Client: One arginine on a strand of my target is ringed by four acidic light-chain residues in the starting model. The target is a WGR domain-containing protein from Candidatus Accumulibacter, and the binder is an antibody Fv.

Target sequence: MRVRWETSTRYYEVRLMRDLLQDWVLVVSRGGKTSRLGALRTLFVSSEEEGMKMIEALEKVRTRRGYVRVPV

Starting design: VH: QVQLVQSGAEVKKPGASVKVSCKASGYIFRYLDIHWVRQAPGQGLEWMGTIDPFNGNTNYAQKFQGRVSMTRDTSTSTVYMELSSLRYEDTAVYYCARDGPYEYSGLVVSFDDALDYWGQGTLVTVSS VL: QSVLTQPASVSGSPGQSITISCTGTSSDVGLGDYVSWYQQHPGKAPKLMIYENSRRPSGVSSRFSGSKSGNTASLTISGLQAEDEADYYCFSEDDDLQMVFGGGTKLTVL

The two are predicted to dock like this:
């Protein structure tokens, strides 16, 4: 599952997936849309359901910060 | 209780390196980034970089690229900042700080740039 | 590199309100999406006062408030008290993920 939010200048993208060891992970990618630099963060989650709850929490934070969900 | 406890003061000569430690406790270490911030005597705060303790990925301030190295040891919940090729102007107090959590419905989500807990600081003096 | 400009000093009398500004200095390196503010007393580590532009951590007095409009963030302290005398720093991330503190503002309570 992949979800992306943007402002006019920045992006925040999340992927819920299994890693090479079959563990559930939430991979976060963020930065400026025109920047050559970005941040990548991997969070271990205990289940797909926990990952989905974290995505819901992230959407509320992104919306409060003025991001808009965009098609991926 | 959340604590960040740093190693003790250091005196170094120009051209040497220094490695400062920061031991975290009271939260799940791998969930939250650790920042390093320094402050020269009588000066303002200066951001040096960030480490993600989960995977060891770093983001360094451009000014320190090539001289700074940040690492972590997950078994001891400790981050390290090493500054090489020391100069007199590197005399400063060095802080570690946690990028604090956003809790929503019991889930922990990192806040970008909310440095909610700070270490006590480590004085590094560079003198001949 | 991003620069955040703060006044070098501000002053007020006990019981008054004061505002400290924090302004990005160029269109390429303005304020990020959110700003945090830190209070520092002499010889102490900084303390988080405001995050996400206007939110207060638990244990921070409601006398402290924050706002952001365009390329300027503001920290307002109402009902000034002697213990508010300290240095104050804004902090933000630019689009290249370079984080930057403002130059700092010394608040004097007269």
């Amino acid at each position: 599952m992949r979800v992306r939010w943007e402002t006019s200048t920045r992006y925040y993208e999340v992927r819920l997936m299994r890693d090479l060891l079959q563990d559930w992970v939430l991979v976060v990618s963020r930065g400026g849309k025109t920047s050559r630099l970005g941040a990548l963060r991997t969070l271990f989650v205990s289940s797909e359901e926990e990952g989905m709850k974290m995505i819901e929490a992230l959407e509320k934070v992104r919306t409060r910060r003025g991001y808009v969900r965009v098609p991926v | 209780q959340v604590q960040l406890v740093q190693s003790g003061a250091e005196v170094k000569k120009p051209g040497a390196s220094v490695k400062v430690s920061c031991k975290a406790s009271g939260y799940i270490f791998r969930y939250l980034d650790i920042h390093w911030v320094r402050q020269a005597p009588g000066q303002g705060l200066e951001w040096m970089g960030t480490i993600d303790p989960f995977n060891g990925n770093t983001n360094y301030a451009q000014k320190f690229q090539g001289r700074v190295s940040m690492t972590r040891d997950t078994s001891t919940s400790t981050v390290y900042m090493e500054l090489s090729s020391l100069r007199y102007e590197d005399t400063a107090v060095y802080y570690c700080a946690r990028d604090g959590p956003y809790e929503y419905s019991g889930l922990v989500v990192s806040f970008d740039d909310a440095l909610d807990y700070w270490g006590q600081g480590t004085l590094v003096t560079v003198s001949s | 590199q991003s620069v955040l400009t703060q006044p070098a000093s501000v002053s007020g009398s006990p019981g008054q309100s004061i505002t400290i500004s924090c302004t990005g200095t160029s269109s390429d390196v303005g304020l990020g999406d959110y700003v945090s503010w830190y209070q520092q007393h002499p010889g102490k580590a900084p303390k988080l006062m405001i995050y996400e532009n206007s939110r207060r951590p638990s244990g921070v007095s409601s006398r402290f408030s924050g706002s952001k409009s365009g390329n300027t963030a503001s920290l307002t302290i109402s009902g000034l008290q002697a213990e508010d005398e300290a240095d104050y720093y804004c902090f933000s991330e630019d689009d290249d993920l370079q984080m930057v503190f403002g130059g700092g503002t010394k608040l004097t309570v007269l």

Consultant: That arginine is R10. Target residues take no prefix, while H: and L: mark the heavy and light chains, each numbered sequentially. Every structure and verdict here comes from computation, with no affinity measured.

Client: The first design combines H:F111E and H:D112P in CDR-H3 with L:L31G in CDR-L1. H:F111 grazes R65, H:D112 forms salt bridges with R30 and R65, and L:L31 has no stable contact. Can these substitutions be regarded as beneficial?

Consultant: Yes, they are predicted to be beneficial, and this becomes the running best. H:E111 lies against V61 and pairs with R62 and R65, H:P112 only brushes R30, and the L:G31 backbone hydrogen-bonds to T9. An acid plausibly suits that basic helix, though the three share the credit.

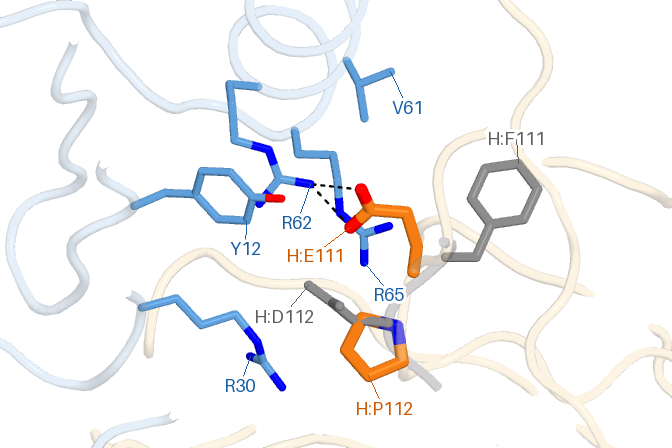
H:F111E and H:D112P near R30, V61, R62 and R65, with old side chains gray, new ones orange and target residues blue. Dashes in these pictures mark polar contacts in a single prediction; a bond that most other predictions lack is treated as absent in the text.

Client: H:D113 pairs with R65, and L:D33 rests against Y67 and hydrogen-bonds to it. Does H:D113K with L:D33R weaken or strengthen the association?

Consultant: It weakens the predicted association greatly, so both are dropped. The model cannot place the binder reliably. Two new positive charges near an arginine-rich surface suggest repulsion.

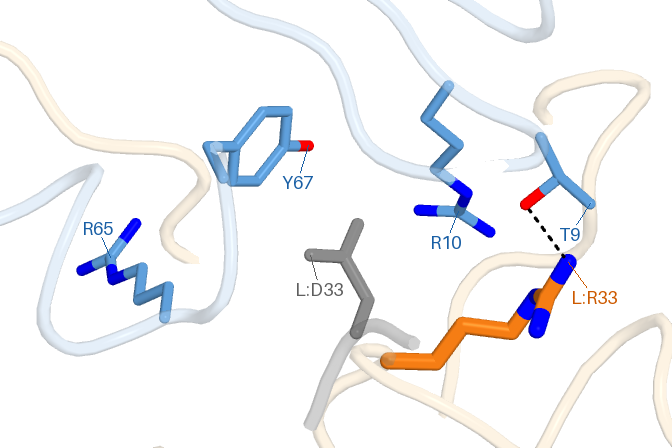
L:D33R with T9, R10, R65 and Y67.

Client: Take L:D33W with L:D96Y in CDR-L3. L:D33 has its Y67 contacts, while L:D96 hydrogen-bonds to S35 and touches L37. Estimate whether the pair improves, impairs or maintains binding.

Consultant: It likely impairs binding in the model, and the running best stands. No trustworthy arrangement emerges, so I can only infer that large rings are poor replacements for one or both small hydrogen-bonding acids.

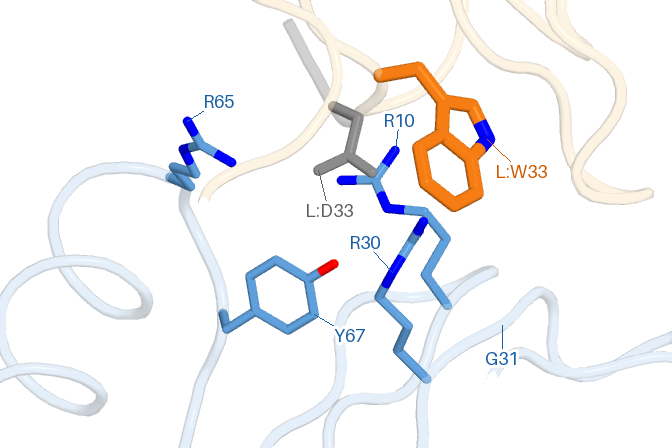
L:D33W with R10, R30, R65 and Y67.

Client: L:D95 forms a salt bridge with R10, and its backbone bonds to that of G32. Compared with the running best, does L:D95L improve binding?

Consultant: Yes, predicted binding improves, and the substitution is kept. Leucine retains the backbone bond and nestles against T9, R10 and G32. With other acids near R10, nonpolar contact here seems worth more than another salt bridge.

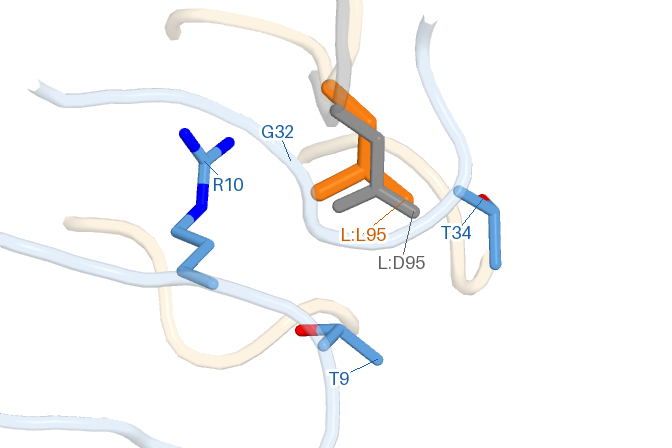
L:D95L with T9, R10, G32 and T34.

Client: H:F54 in CDR-H2 sits against T42 and F44. Can H:F54Y be regarded as beneficial?

Consultant: No, it is predicted to be inconsequential, so phenylalanine stays. Tyrosine covers the same two strand residues, and its hydroxyl appears to add little.

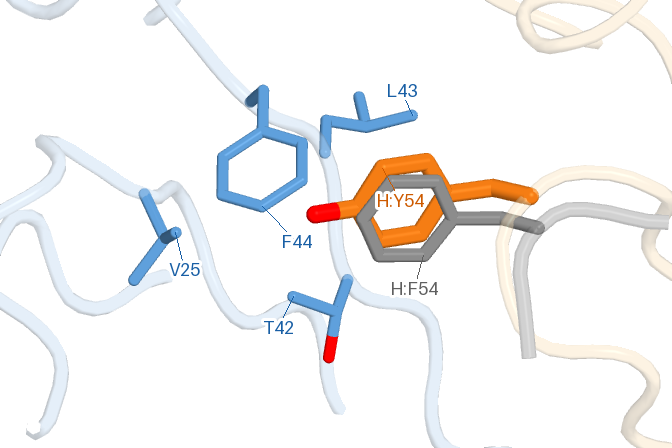
H:F54Y with V25, T42, L43 and F44.

Client: H:D113 still pairs with R65, and L:L97 lies over G38 and A39. Does H:D113G with L:L97I weaken or strengthen the association?

Consultant: It strengthens the predicted association, and both carry forward. H:G113 makes no lasting contact, while L:I97 adds R30 to its neighbours. Elsewhere, L:D33 gains a salt bridge with R65, perhaps making up for the lost one. Either substitution could be responsible.

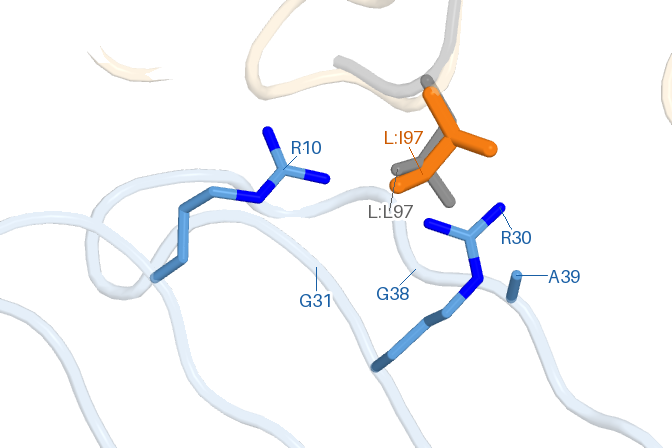
L:L97I with R30, G31, G38 and A39.

Client: H:V108 in CDR-H3 only skims M54. Estimate whether H:V108I improves, impairs or maintains binding.

Consultant: It likely maintains modelled binding and is not adopted. Isoleucine also just skims M54, so the extra carbon presumably finds little to bury against.

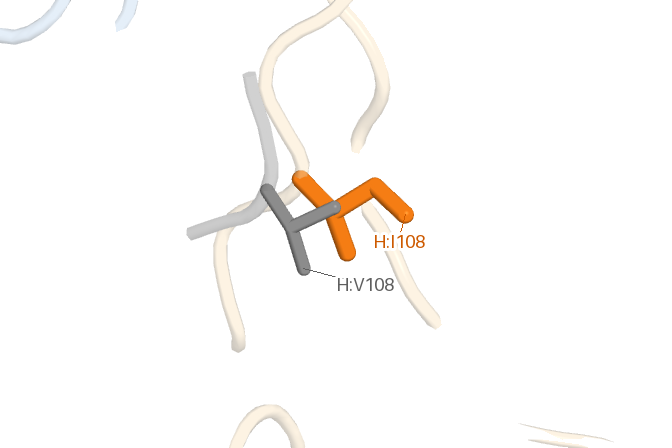
H:V108I, with no target residue near enough to draw.

Client: H:N55 in CDR-H2 hardly reaches T42, and L:I97 contacts R30, G38 and A39. Against the running best, does H:N55A with L:I97V improve binding?

Consultant: Yes, computed binding improves, making this the running best. H:A55 settles onto T42, and L:V97 keeps all three contacts. H:D52 trades its R41 salt bridge for packing and a bond to the T42 backbone, and H:F54 reaches V25. Smaller side chains may let the loops sit closer, but neither substitution is isolated.

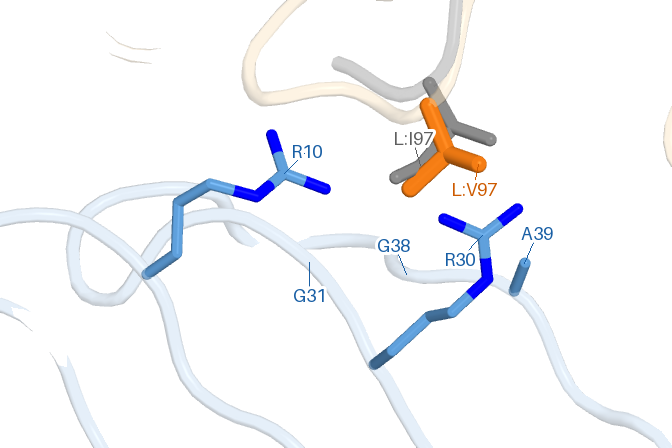
L:I97V with R30, G31, G38 and A39.

Client: L:D96 hydrogen-bonds to S35 in a target loop. Can L:D96L be regarded as beneficial?

Consultant: No, it is predicted to be highly detrimental, and aspartate stays. Leucine loses the bond and makes only glancing contact with S35 and L37. A short polar group seems necessary, which would also fit the earlier tyrosine design.

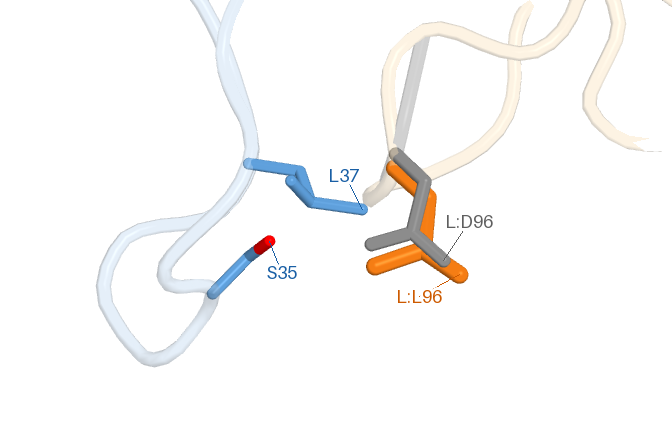
L:D96L with S35 and L37.

Client: Consider H:Y104W, L:D33N and L:D94E together. H:Y104 in CDR-H3 bonds to E56 and lies along A57 and K60. L:D33 engages R10, R65 and Y67, and L:D94 makes a backbone hydrogen bond with R10. Do they weaken or strengthen the association?

Consultant: They weaken it sharply in the prediction, and none is kept. The binder shifts, with H:W104 moving to E50, K53, M54 and A57. L:N33 and L:E94 hardly touch the target, and H:D33 loses its R41 salt bridge. Added bulk or lost charge could each contribute.

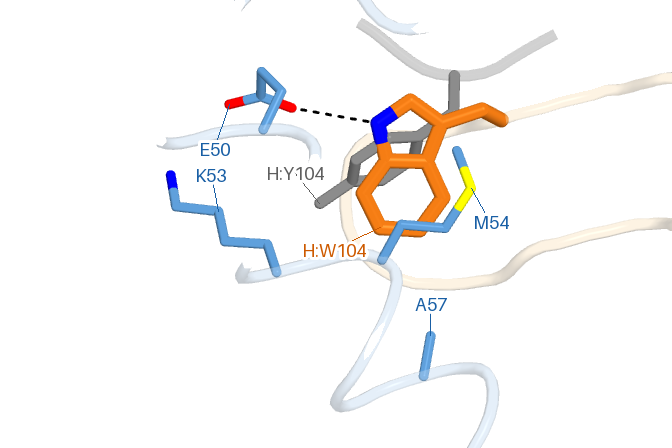
H:Y104W with E50, K53, M54 and A57, the old binder laid onto the new pose.

Client: H:E111F, H:P112D and L:V97L restore three starting residues. H:E111 touches V61 and pairs with R62 and R65, H:P112 rests on R30, and L:V97 meets R30, G38 and A39. Estimate the effect on binding.

Consultant: The reversal likely impairs modelled binding and is set aside. H:F111 and H:D112 make backbone hydrogen bonds with R65, H:D112 pairs with R41, and L:L97 adds G31. Losing the glutamate's two salt bridges may outweigh all that, although the effects cannot be separated.

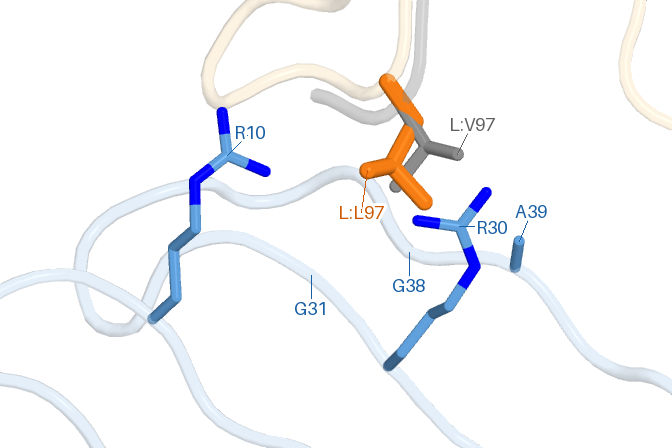
L:V97L with R30, G31, G38 and A39.

Client: L:R55 in CDR-L2 lies against R64, positive beside positive. Compared with the running best, does L:R55L improve binding?

Consultant: No, predicted binding is on a par, so arginine remains. Leucine has no persistent contact, and any relief from repulsion may be cancelled by lost packing.

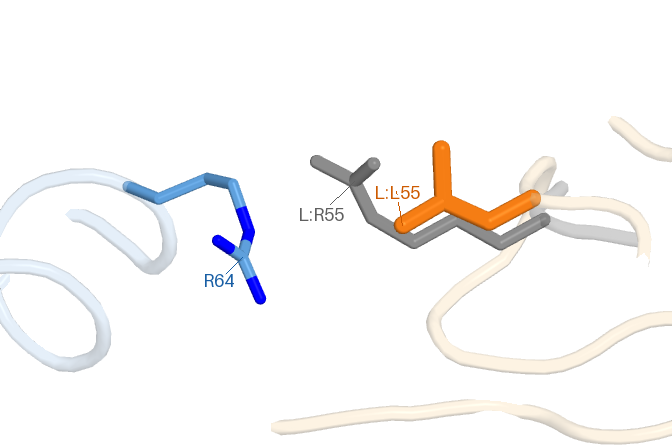
L:R55L with R64.

Client: H:S110 in CDR-H3 lightly touches R41, as L:G32 in CDR-L1 does R10. Can H:S110D with L:G32D be regarded as beneficial?

Consultant: No, the pair is predicted to be very detrimental and is discarded. H:D110 approaches R41, R62 and R65 without forming a salt bridge, while L:D32 bonds to T7. H:N57 and H:Y104 lose hydrogen bonds. Burying an unpaired charge or replacing a flexible glycine might explain it.

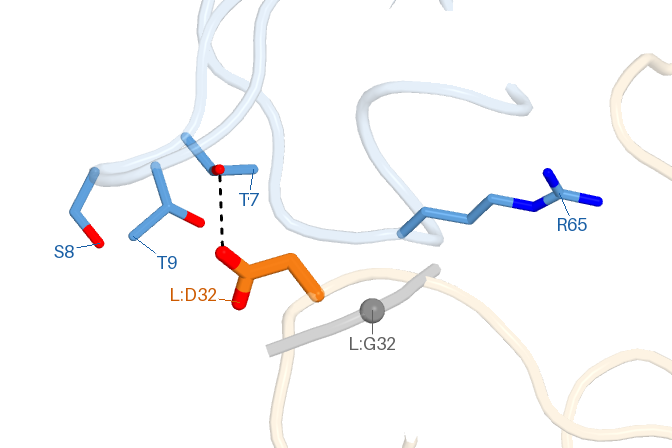
L:G32D with T7, S8, T9 and R65, the old binder laid onto the new pose.

Client: H:Y31 in CDR-H1 has no consistent contact, H:N57 in CDR-H2 touches L40 and bonds to T42, and L:E93 in CDR-L3 pairs with R10 and R30. Does combining H:Y31W, H:N57I and L:E93W weaken or strengthen the association?

Consultant: It severely weakens the computed association, leaving the running best unchanged. The new residues lie against F44, L40 and R10 respectively, but the T42 bond from H:N57 and both salt bridges vanish. Nonpolar contact probably cannot repay those losses.

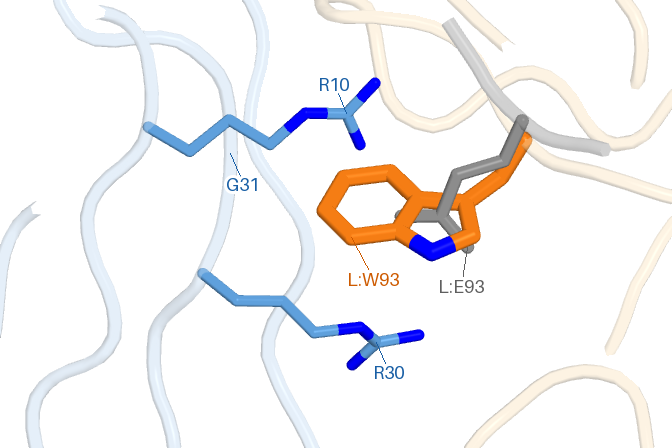
L:E93W with R10, R30 and G31.

Client: H:Y104 still bonds to E56 and lies along A57 and K60. Estimate whether H:Y104I improves, impairs or maintains binding.

Consultant: It likely improves binding in the model and joins the running best. Isoleucine fits against A57, K60 and V61, while H:Y102, H:S105 and H:S110 gain hydrogen bonds to R65, K60 and R41. A compact branched group may seat the loop on this helix better than tyrosine or tryptophan.

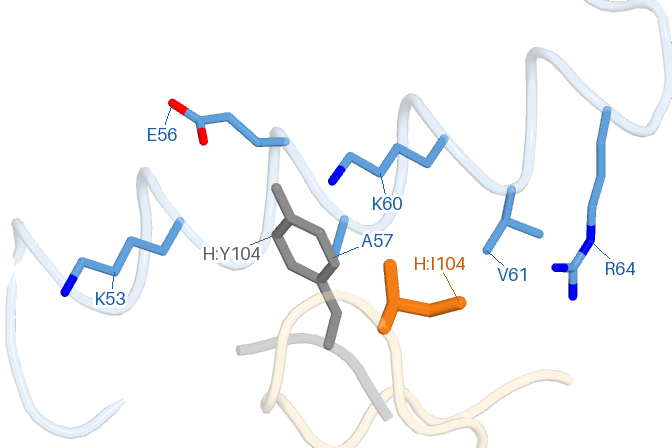
H:Y104I with E56, A57, K60 and V61.

Client: H:L107 in CDR-H3 leans on K53. Against the running best, does H:L107I improve binding?

Consultant: No, expected binding is on a par, and leucine stays. Isoleucine touches M54 and A57 as well as K53, so the contacts do not explain the lack of gain.

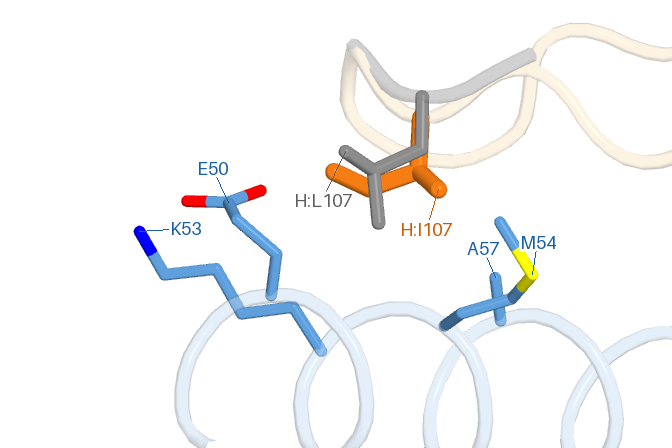
H:L107I with K53, M54 and A57.

Client: L:P57 in CDR-L2 has no regular contact with the target. Can L:P57A be regarded as beneficial?

Consultant: No, it is predicted to be inconsequential and is not kept. Alanine also stays clear of the target, presumably leaving the interface undisturbed.

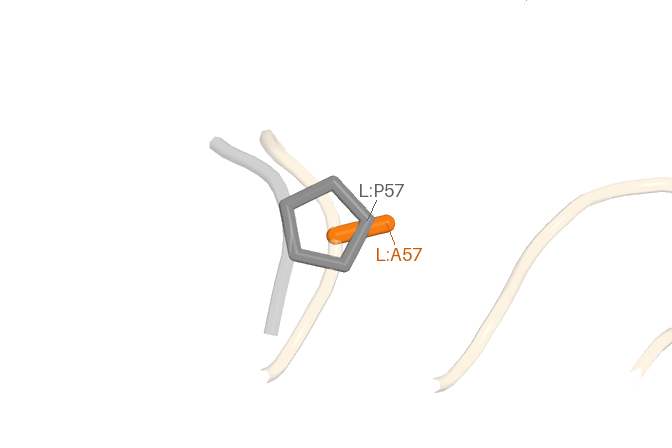
L:P57A, with no target residue within drawing range.

Client: Which design is best overall?

Consultant: The one carrying H:N55A, H:Y104I, H:F111E, H:D112P, H:D113G, L:L31G, L:D95L and L:L97V. It is predicted to bind far better than the start, with a confidently modelled interface.

Final design: VH: QVQLVQSGAEVKKPGASVKVSCKASGYIFRYLDIHWVRQAPGQGLEWMGTIDPFAGNTNYAQKFQGRVSMTRDTSTSTVYMELSSLRYEDTAVYYCARDGPYEISGLVVSEPGALDYWGQGTLVTVSS VL: QSVLTQPASVSGSPGQSITISCTGTSSDVGGGDYVSWYQQHPGKAPKLMIYENSRRPSGVSSRFSGSKSGNTASLTISGLQAEDEADYYCFSEDLDVQMVFGGGTKLTVL

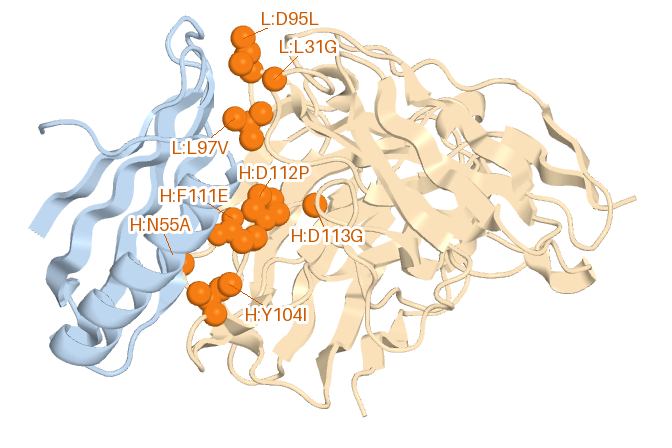
The whole final complex, with the target pale blue, the binder pale orange and side chains that differ from the start as orange spheres.

Client: What does this target want from a binder?

Consultant: The predictions favor acids placed to pair with its arginines: L:E93 with R10 and R30, H:D33 with R41, H:E111 with R62 and R65, L:E52 with R64 and R65, and L:D33 with R65. They also favor short hydrogen-bonding side chains, with L:D96 at S35 and H:D52 and H:N57 at T42.

Between these, they favor modest nonpolar groups: H:I104 on the helix, L:L95 beside T9 and R10, L:V97 over G38 and A39, and H:A55 on T42, plus a ring at H:54 against F44. The single substitutions at H:104, L:95 and L:96 give the clearest evidence.

They disfavor leucine at L:96 and, on evidence from combined substitutions only, added positive charge, bulky rings replacing acids, any tested replacement of L:D33, and extra acids that find no charged partner.